# A Helical Minibinder for a Hydra Ovomucoid-like Protein

The starting design was an 83-residue minibinder that rested its third and fourth helices against its target, an ovomucoid-like protein from Hydra vulgaris (possibly a single domain of it).

Target sequence: MPVRCKNACSSVFCPSYPSASCIVDRCNSCQAKFMLLSKDVTNDCGSVCNEVCNTVFDPICANNGLTYENECFLNVARCKSKGKIKLAYRGECKLNYL

Starting binder sequence: MSRRERRRAIRETIRFFERARRGEASASEFRRFVRRLKRFADEGDYPFRVQVRYAQYRADRGARPRQFRGVSERIIRYLRRLL

A model of the two together, with the target as the first chain:
């Protein structure tokens, strides 16, 4: 196995802040930390995905080929997929991608 | 609705989306069958529920079935899992 301080971020996610960046804390046993706009939100992550979203149409195409109505819907999908579903590009998915 | 009736409704819906995938359906038919999907969506995973919401949004605004070839393929795959 190549690295002692492996990517702790590969197996964890932050339900309350799905858009938070995950970094590895090399100073504290290689633990994952979740950063949102330079703020450490790790202690506020919770354990349940929040599915409440407004219905404003501001579409995002995800890497699973689906168009999400807005970023909130995408973030629910990111949470429920534990980060596997991600933004591919802003806007509706292209016709051939449908 | 009985279990047999539900399966029949699912099969009919699959046949429609197979036609829609080939571009052989009207916009009004597409809108009608997309609305039917809501009857099954609450039992699906979150990505399917989102797919149904998006398809409904576009269908209500006159999108043609040809524009949803990939979506129709995903809908068919999902519905087959319910049989």
């Amino acid at each position: 196995m190549p690295v002692r301080c492996k990517n702790a971020c590969s197996s964890v996610f932050c339900p309350s802040y799905p858009s938070a960046s995950c970094i590895v804390d090399r100073c504290n046993s290689c633990q994952a930390k979740f950063m949102l706009l330079s703020k450490d939100v790790t202690n506020d992550c919770g354990s349940v995905c929040n599915e409440v979203c407004n219905t404003v149409f501001d579409p995002i195409c995800a890497n699973n080929g689906l168009t999400y109505e807005n970023e909130c819907f995408l973030n629910v999908a990111r949470c429920k997929s534990k980060g596997k579903i991600k933004l591919a590009y802003r806007g509706e998915c292209k016709l051939n991608y449908l | 609705m009985s279990r047999r009736e539900r399966r029949r409704a699912i099969r009919e819906t699959i046949r429609f989306f197979e036609r829609a995938r080939r571009g052989e359906a009207s916009a009004s038919e597409f809108r009608r069958f997309v609305r039917r999907l809501k009857r099954f969506a609450d039992e699906g995973d979150y990505p399917f529920r989102v797919q149904v919401r998006y398809a409904q949004y576009r269908a209500d605004r006159g999108a043609r079935p040809r524009q949803f070839r990939g979506v129709s393929e995903r809908i068919i795959r999902y519905l087959r899992r319910l049989l």

Helix 3 supplied most of the interface. Binder Y46 lay against V76, A77 and K80 of a target helix, while binder V50 and Q51 met target strand residues Y68 and L66, respectively. Binder Y54 and Y57 shared target F57, and binder R49, R53 and R58 formed salt bridges with target E51, E69 and E92. From helix 4, R74 hydrogen-bonded to the target backbone at G65 and Y97.

All structures and outcomes here were computed, by predicting each complex and scoring its interface, and none was measured. Each mutant was made from the best design so far, called the parent, and compared with it.

## The helices along the target strand

The first mutant, carrying L37A, Y46R and V50I, was far inferior by the score. It had no reliable predicted pose. In the parent, Y46 and V50 covered largely nonpolar target surface, while L37 in helix 2 made no steady target contact. Arginine may have been a poor substitute for an aromatic ring there, especially near the positive target K80, but the mutations could not be judged separately.

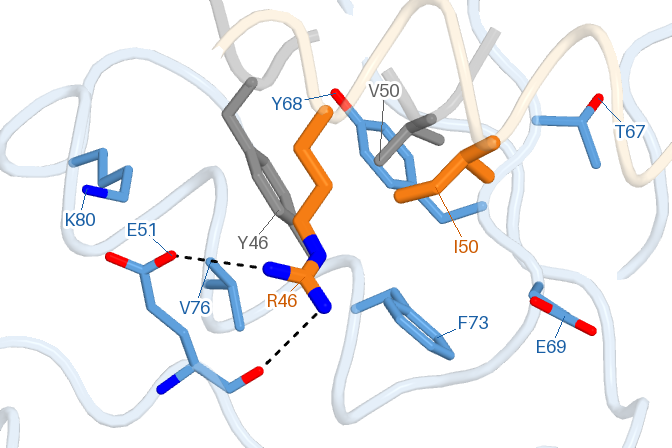
Y46R and V50I near target Y68, V76 and K80, with old side chains in gray, new ones in orange and target residues in blue. In every panel, a dashed line is a polar contact in that particular model; only those that persist from model to model count as bonds in the text.

E73R and R74K, both in helix 4, were together predicted to boost binding. Where E73 had lacked a steady partner, R73 hydrogen-bonded to the backbone of target L98. K74 lay against target G65 and L66, without the arginine's hydrogen bonds in this model. The long reach of R73 to the target's tail may explain the gain. This mutant became the parent.

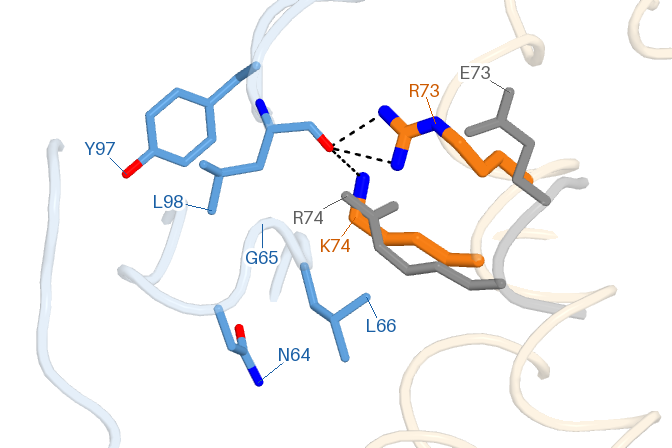
R74K and E73R beside target G65, L66, Y97 and L98.

With V50M and Y57R, predicted affinity fell sharply, and the parent was retained. V50 had touched target Y68, and Y57 had met the ring of target F57. Losing that aromatic pairing was a possible cause, although the mutant could not be placed on the target with confidence.

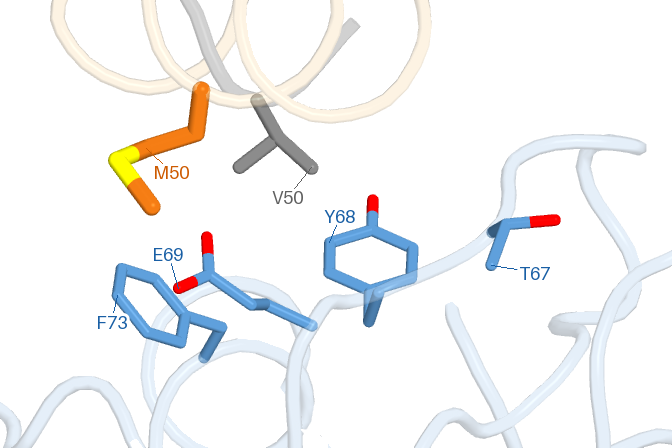
V50M, laid onto the parent's pose, near target T67, Y68, E69 and F73.

The combination of V50L, Y54H and R73V was far inferior by the score and gave no dependable complex. Besides altering the contacts with target Y68 and L98, it removed Y54, which had nestled against target F57, T67 and E92 and hydrogen-bonded to E92. The shorter histidine may have been unable to do both jobs.

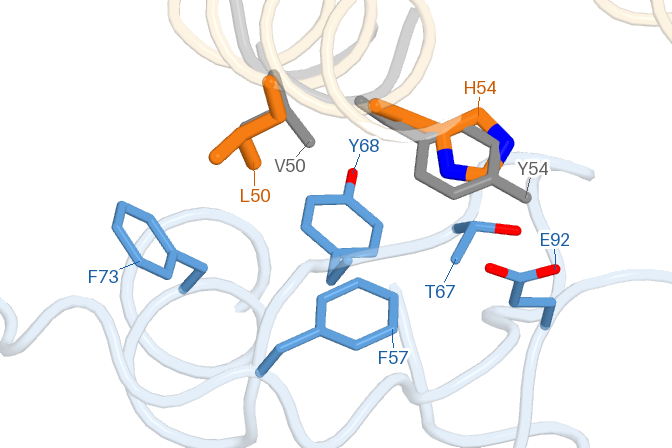
Y54H and V50L with target F57, T67, Y68 and E92.

## Around target L95, F57 and L66

Q67E, G70A and V71L were predicted to boost binding greatly. Binder E67 gained a contact with target L95, and A70 settled against the same leucine, which glycine had only grazed. L71, like the valine before it, had no steady target contact, while binder Y78 newly reached target L66. Alanine offers a methyl group for packing and favors a helix more than glycine does, so it plausibly contributed. All three mutations were carried forward.

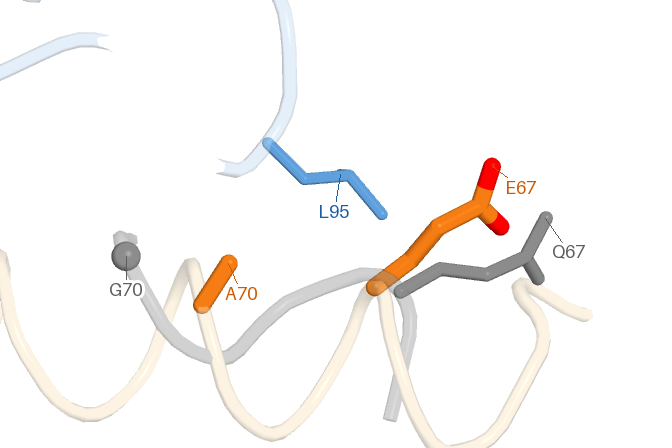
G70A and Q67E next to target L95.

Predicted affinity fell when Y54W, Y57I and A70Q were introduced into this new parent. W54 kept the tyrosine's packing partners and added target P59, but lost the hydrogen bond to target E92. I57 met target E69 instead of F57, which binder R61 now touched. Q70 stayed on target L95, whereas binder E67 left it and lay near the like-charged target E92. The added packing apparently did not repay these changes.

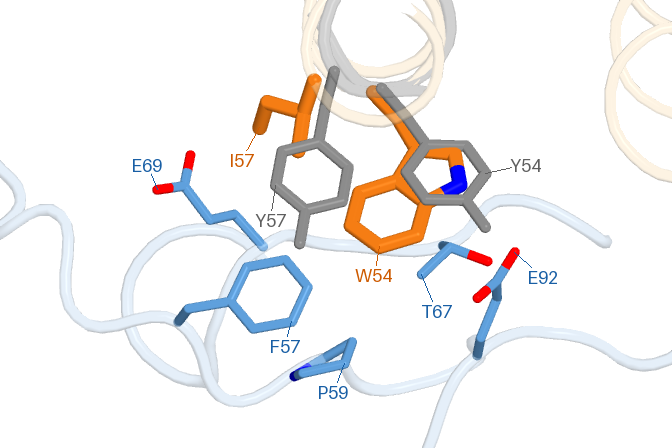
Y54W and Y57I among target F57, P59, T67, E69 and E92.

A mutant bearing V50I, K74H and Y78K proved far inferior by the score. In the current parent's model, K74 hydrogen-bonded to the target backbone at G65 and Y97; H74 merely leaned on target L66, and K78 lost the tyrosine's contact with that leucine. I50 reached target F73 as well as Y68, but the pose shifted. Binder Y46 left target F73 and A77 and engaged E51, binder P47 met target K80, and the salt bridge from binder R49 broke. The penalty may thus have been spread over both helices.

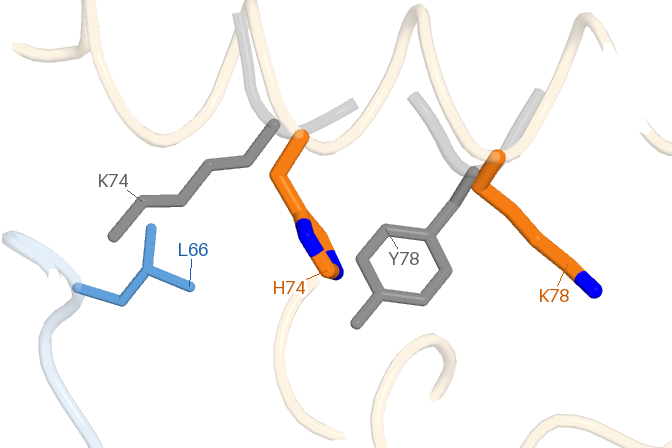
K74H and Y78K near target L66, with the parent laid onto the mutant's pose.

Pairing F40I with Y57R was predicted to diminish binding severely. Position 40 in helix 2 had no steady target contact before or after, and R57 still lay against target F57, so the contacts did not explain the result. Arginine may have made a poorer partner for that ring, or F40I may have disturbed the binder's own packing.

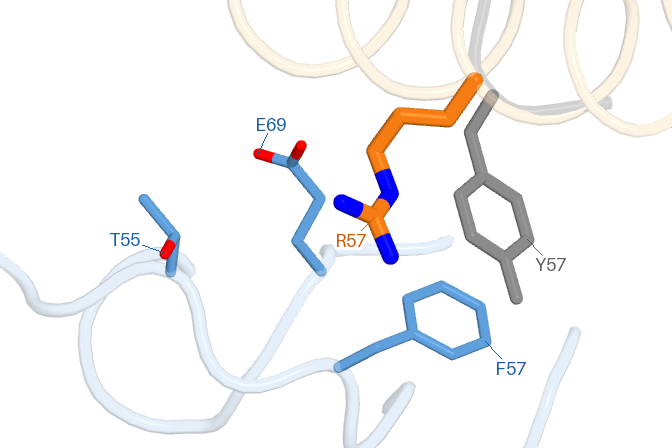
Y57R alongside target T55, F57 and E69.

## The face of helix 3

P47E, Y54Q and Y57E sent predicted affinity steeply down, leaving no trustworthy pose. P47 had only brushed target N64, L66, Y68 and I85, but both tyrosines had rested on target F57. Removing their rings while placing charges beside nonpolar surface probably made the interface more costly to bury.

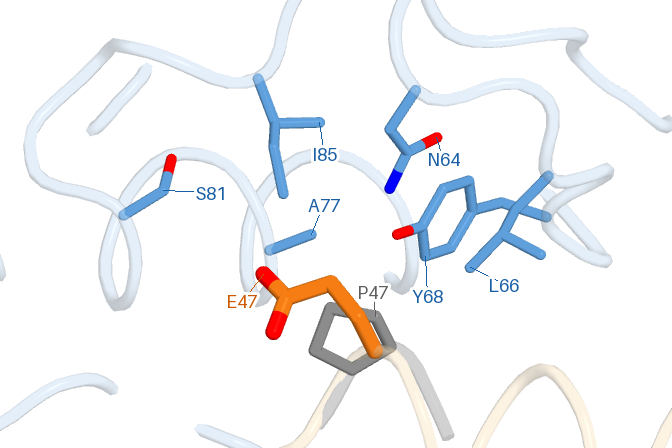
P47E near target N64, L66, Y68 and I85.

The mutant with Y46Q, R53L and R58K was far inferior by the score, and its placement was uncertain. In the parent, Y46 covered target F73, V76, A77 and K80, and R53 paired with target E69 while touching F73. Glutamine offers less packing surface and leucine cannot form a salt bridge, making these likelier causes than R58K, which preserved the charge facing target E92.

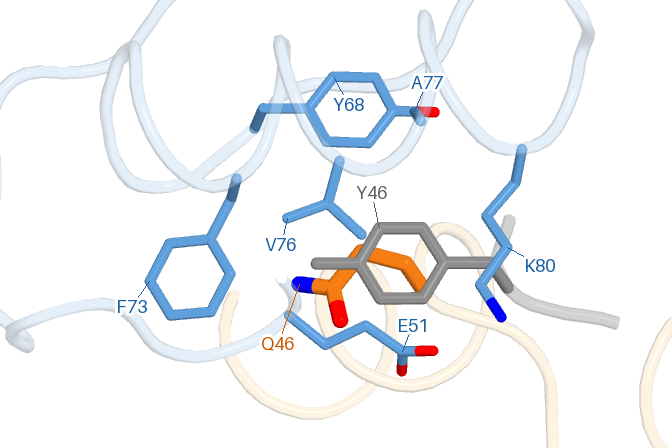
Y46Q beside target F73, V76, A77 and K80.

Y46N together with E67W was predicted to diminish binding greatly. No reliable complex emerged. A small polar residue had again replaced the ring lying on the target helix, which suggested a need for Y46, although a bulky tryptophan beside target L95 could also have interfered.

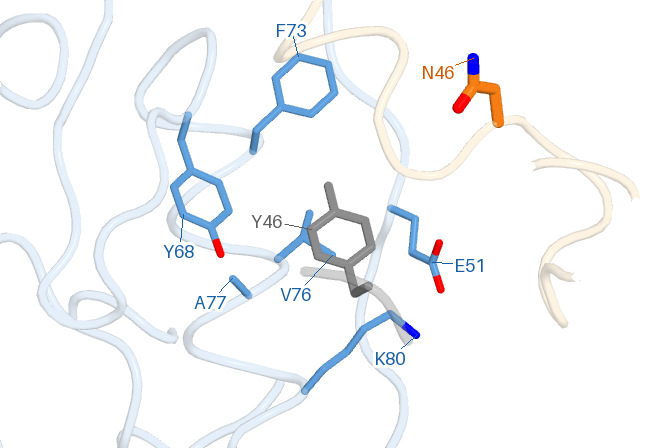
Y46N, laid onto the parent's pose, with target F73, V76, A77 and K80.

## The interface rim and the target's tail

After R49Q, E67V and K74M, predicted affinity fell a long way. Q49 lost the salt bridge to target E51, and M74, whose side chain cannot donate hydrogen bonds, only skimmed target N64, G65 and L66. Packing on target L95 faded at binder positions 67 and 70, and binder R73 moved its backbone hydrogen bond from target L98 to L95. Helix 4 appeared to have lost much of its hold.

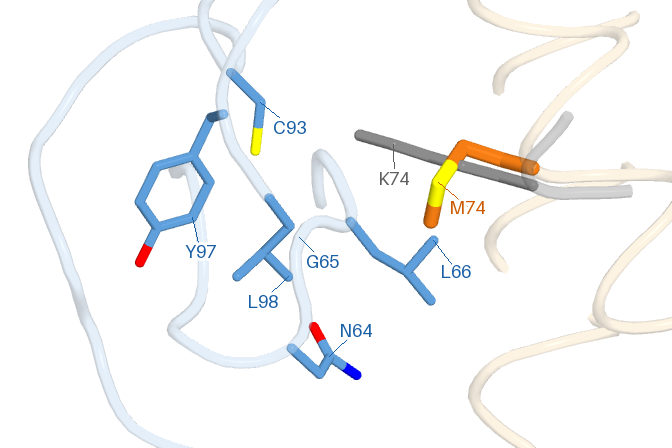
K74M near target N64, G65, L66 and Y97.

P47M, R49Y and E67Y left predicted affinity about the same, and the parent stayed. M47 reached target A77 and I85, and Y67 kept the contact with target L95. Y49 gave up the salt bridge to target E51 and barely met target F73, with which binder Y46 lost contact. Either that bridge was dispensable, or its loss was offset by the new packing and the removal of a positive charge near target K80.

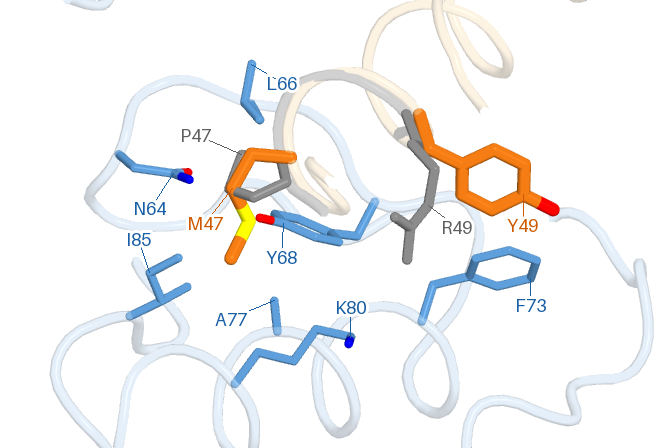
P47M and R49Y with target F73, A77, K80 and I85.

A mutant combining E43D and R64S was roughly level with the parent by the score and was not kept. Neither position, one in helix 2 and the other in a loop, made steady contact with the target in either design, consistent with the neutral result.

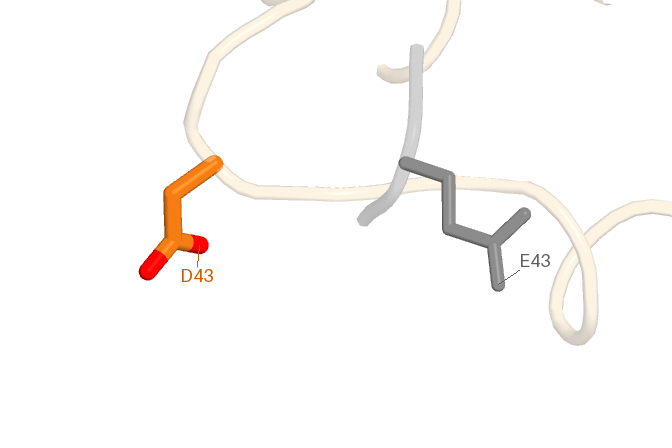
E43D, with the parent laid onto the mutant's pose and no target residue close enough to draw.

Y54H, Y57E and R66W were predicted to diminish binding heavily, and the complex could not be modelled with confidence. The parent's R66 had lain against target L95, and its Y54 and Y57 against target F57. The loss agreed with a preference for tyrosines around F57, though the share due to R66W was unknown.

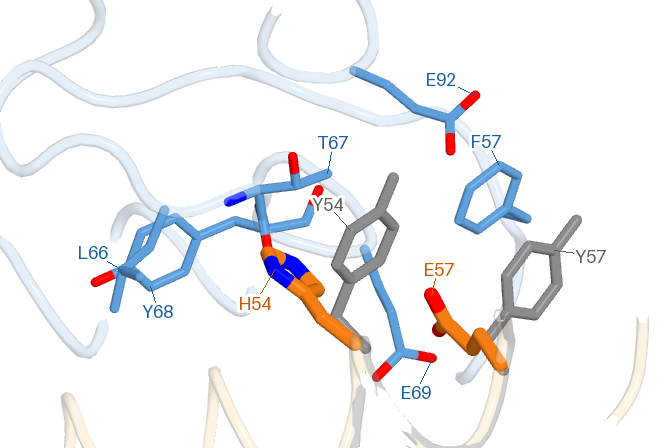
Y54H and Y57E, laid onto the parent's pose, near target F57, T67, E69 and E92.

With R49A, K74N and R77M, the design was far inferior by the score. A49 lost the salt bridge to target E51, and M77 lost the arginine's light touch on target L98. N74 rested on target L66 but seemed too short to reach the backbone at G65 and Y97. Binder E67 and R73 also let go of target L95 and L98. Since R49 had once been replaced without net cost, the helix 4 changes were the stronger suspects.

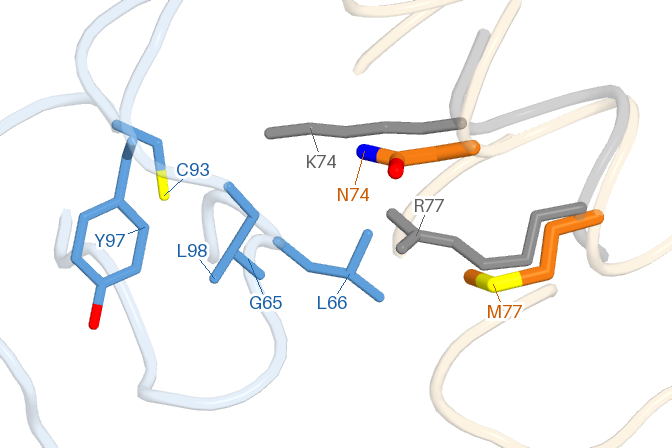
K74N and R77M beside target G65, L66, Y97 and L98.

## Around target Y68 and L66

Predicted affinity rose with V50M, R58K and Y78V, and this mutant became the parent. M50 spanned target Y68 and F73, K58 preserved the salt bridge to target E92, and V78 still touched target L66. Binder R53 added packing on target E69, binder K74 on target L66, and binder R73 gained a hydrogen bond to the backbone of target L95. Meanwhile, binder Y46 and E67 lost contact with target F73 and L95, respectively. Flexible methionine plausibly suited the aromatic patch, though its effect was not isolated. The earlier losses involving V50M and R58K now seemed more likely due to their companion mutations.

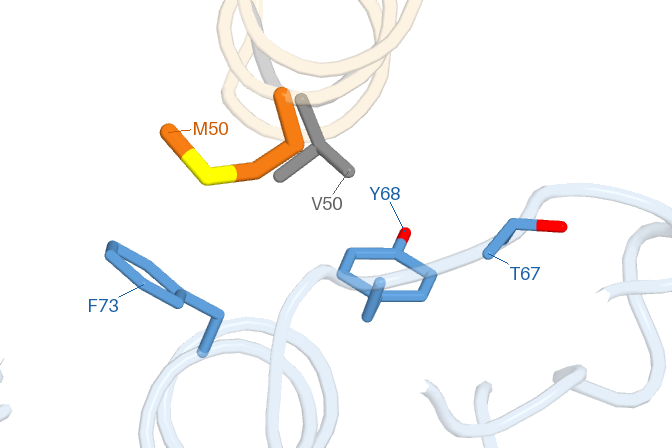
V50M with target T67, Y68 and F73.

D42P, Q51A and K74R produced a mutant far inferior by the score, with no credible pose. Q51 and K74 had both touched target L66, and K74 had also bonded to the target backbone. D42 had no steady target contact, but proline could have distorted helix 2. Because arginine at position 74 had made those backbone bonds in the starting design, D42P or the shortening of Q51 seemed the likelier cause.

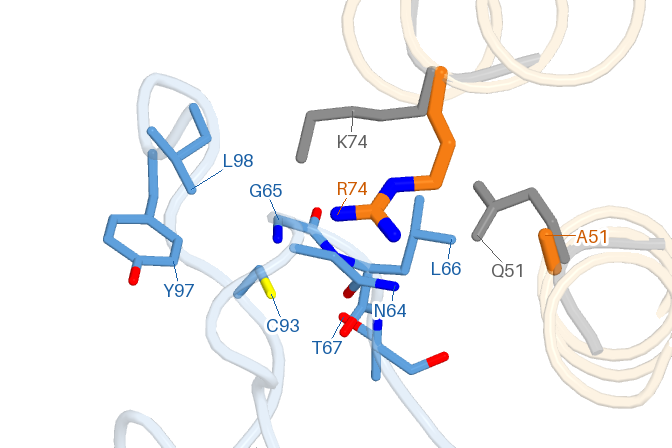
K74R and Q51A, laid onto the parent's pose, near target G65, L66 and Y97.

## The interface as a whole

The best design carried V50M, R58K, Q67E, G70A, V71L, E73R, R74K and Y78V. It was far superior to the starting design by the score, and its interface was predicted with confidence.

Final binder sequence: MSRRERRRAIRETIRFFERARRGEASASEFRRFVRRLKRFADEGDYPFRMQVRYAQYKADRGARPREFRALSRKIIRVLRRLL

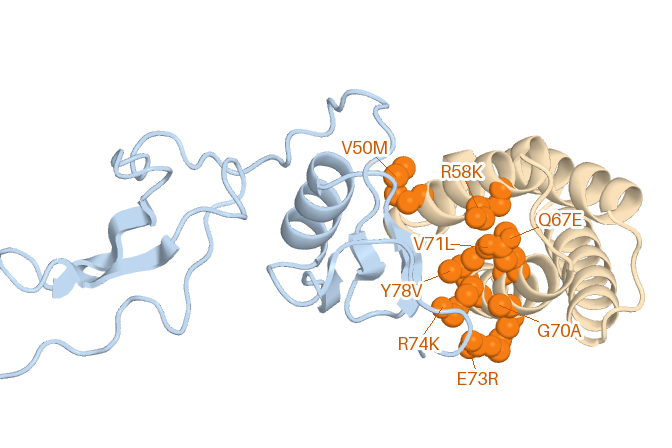
The final complex, with the target in pale blue, the binder in pale orange and side chains that differ from the start as orange spheres.

On binder helix 3, the predictions favored Y46 against the target helix, Y54 and Y57 around target F57, and a nonpolar residue such as M50 over target Y68 and F73. Positive side chains at binder positions 53 and 58 complemented target E69 and E92, while the salt bridge from position 49 appeared more negotiable.

On helix 4, they favored long hydrogen-bond donors: R73 for the target backbone at L95 and L98, and K74 for that at G65 and Y97. Binder R77 also reached the backbone of target N64 in the final model. Binder A70 and R66 covered target L95, and either tyrosine or valine at position 78 could pack against target L66.

The predictions disfavored mutants that replaced Y46, Y54 or Y57, or that put histidine, methionine or asparagine at position 74. Every mutant combined several mutations, so these preferences were inferred from recurring patterns rather than established one residue at a time.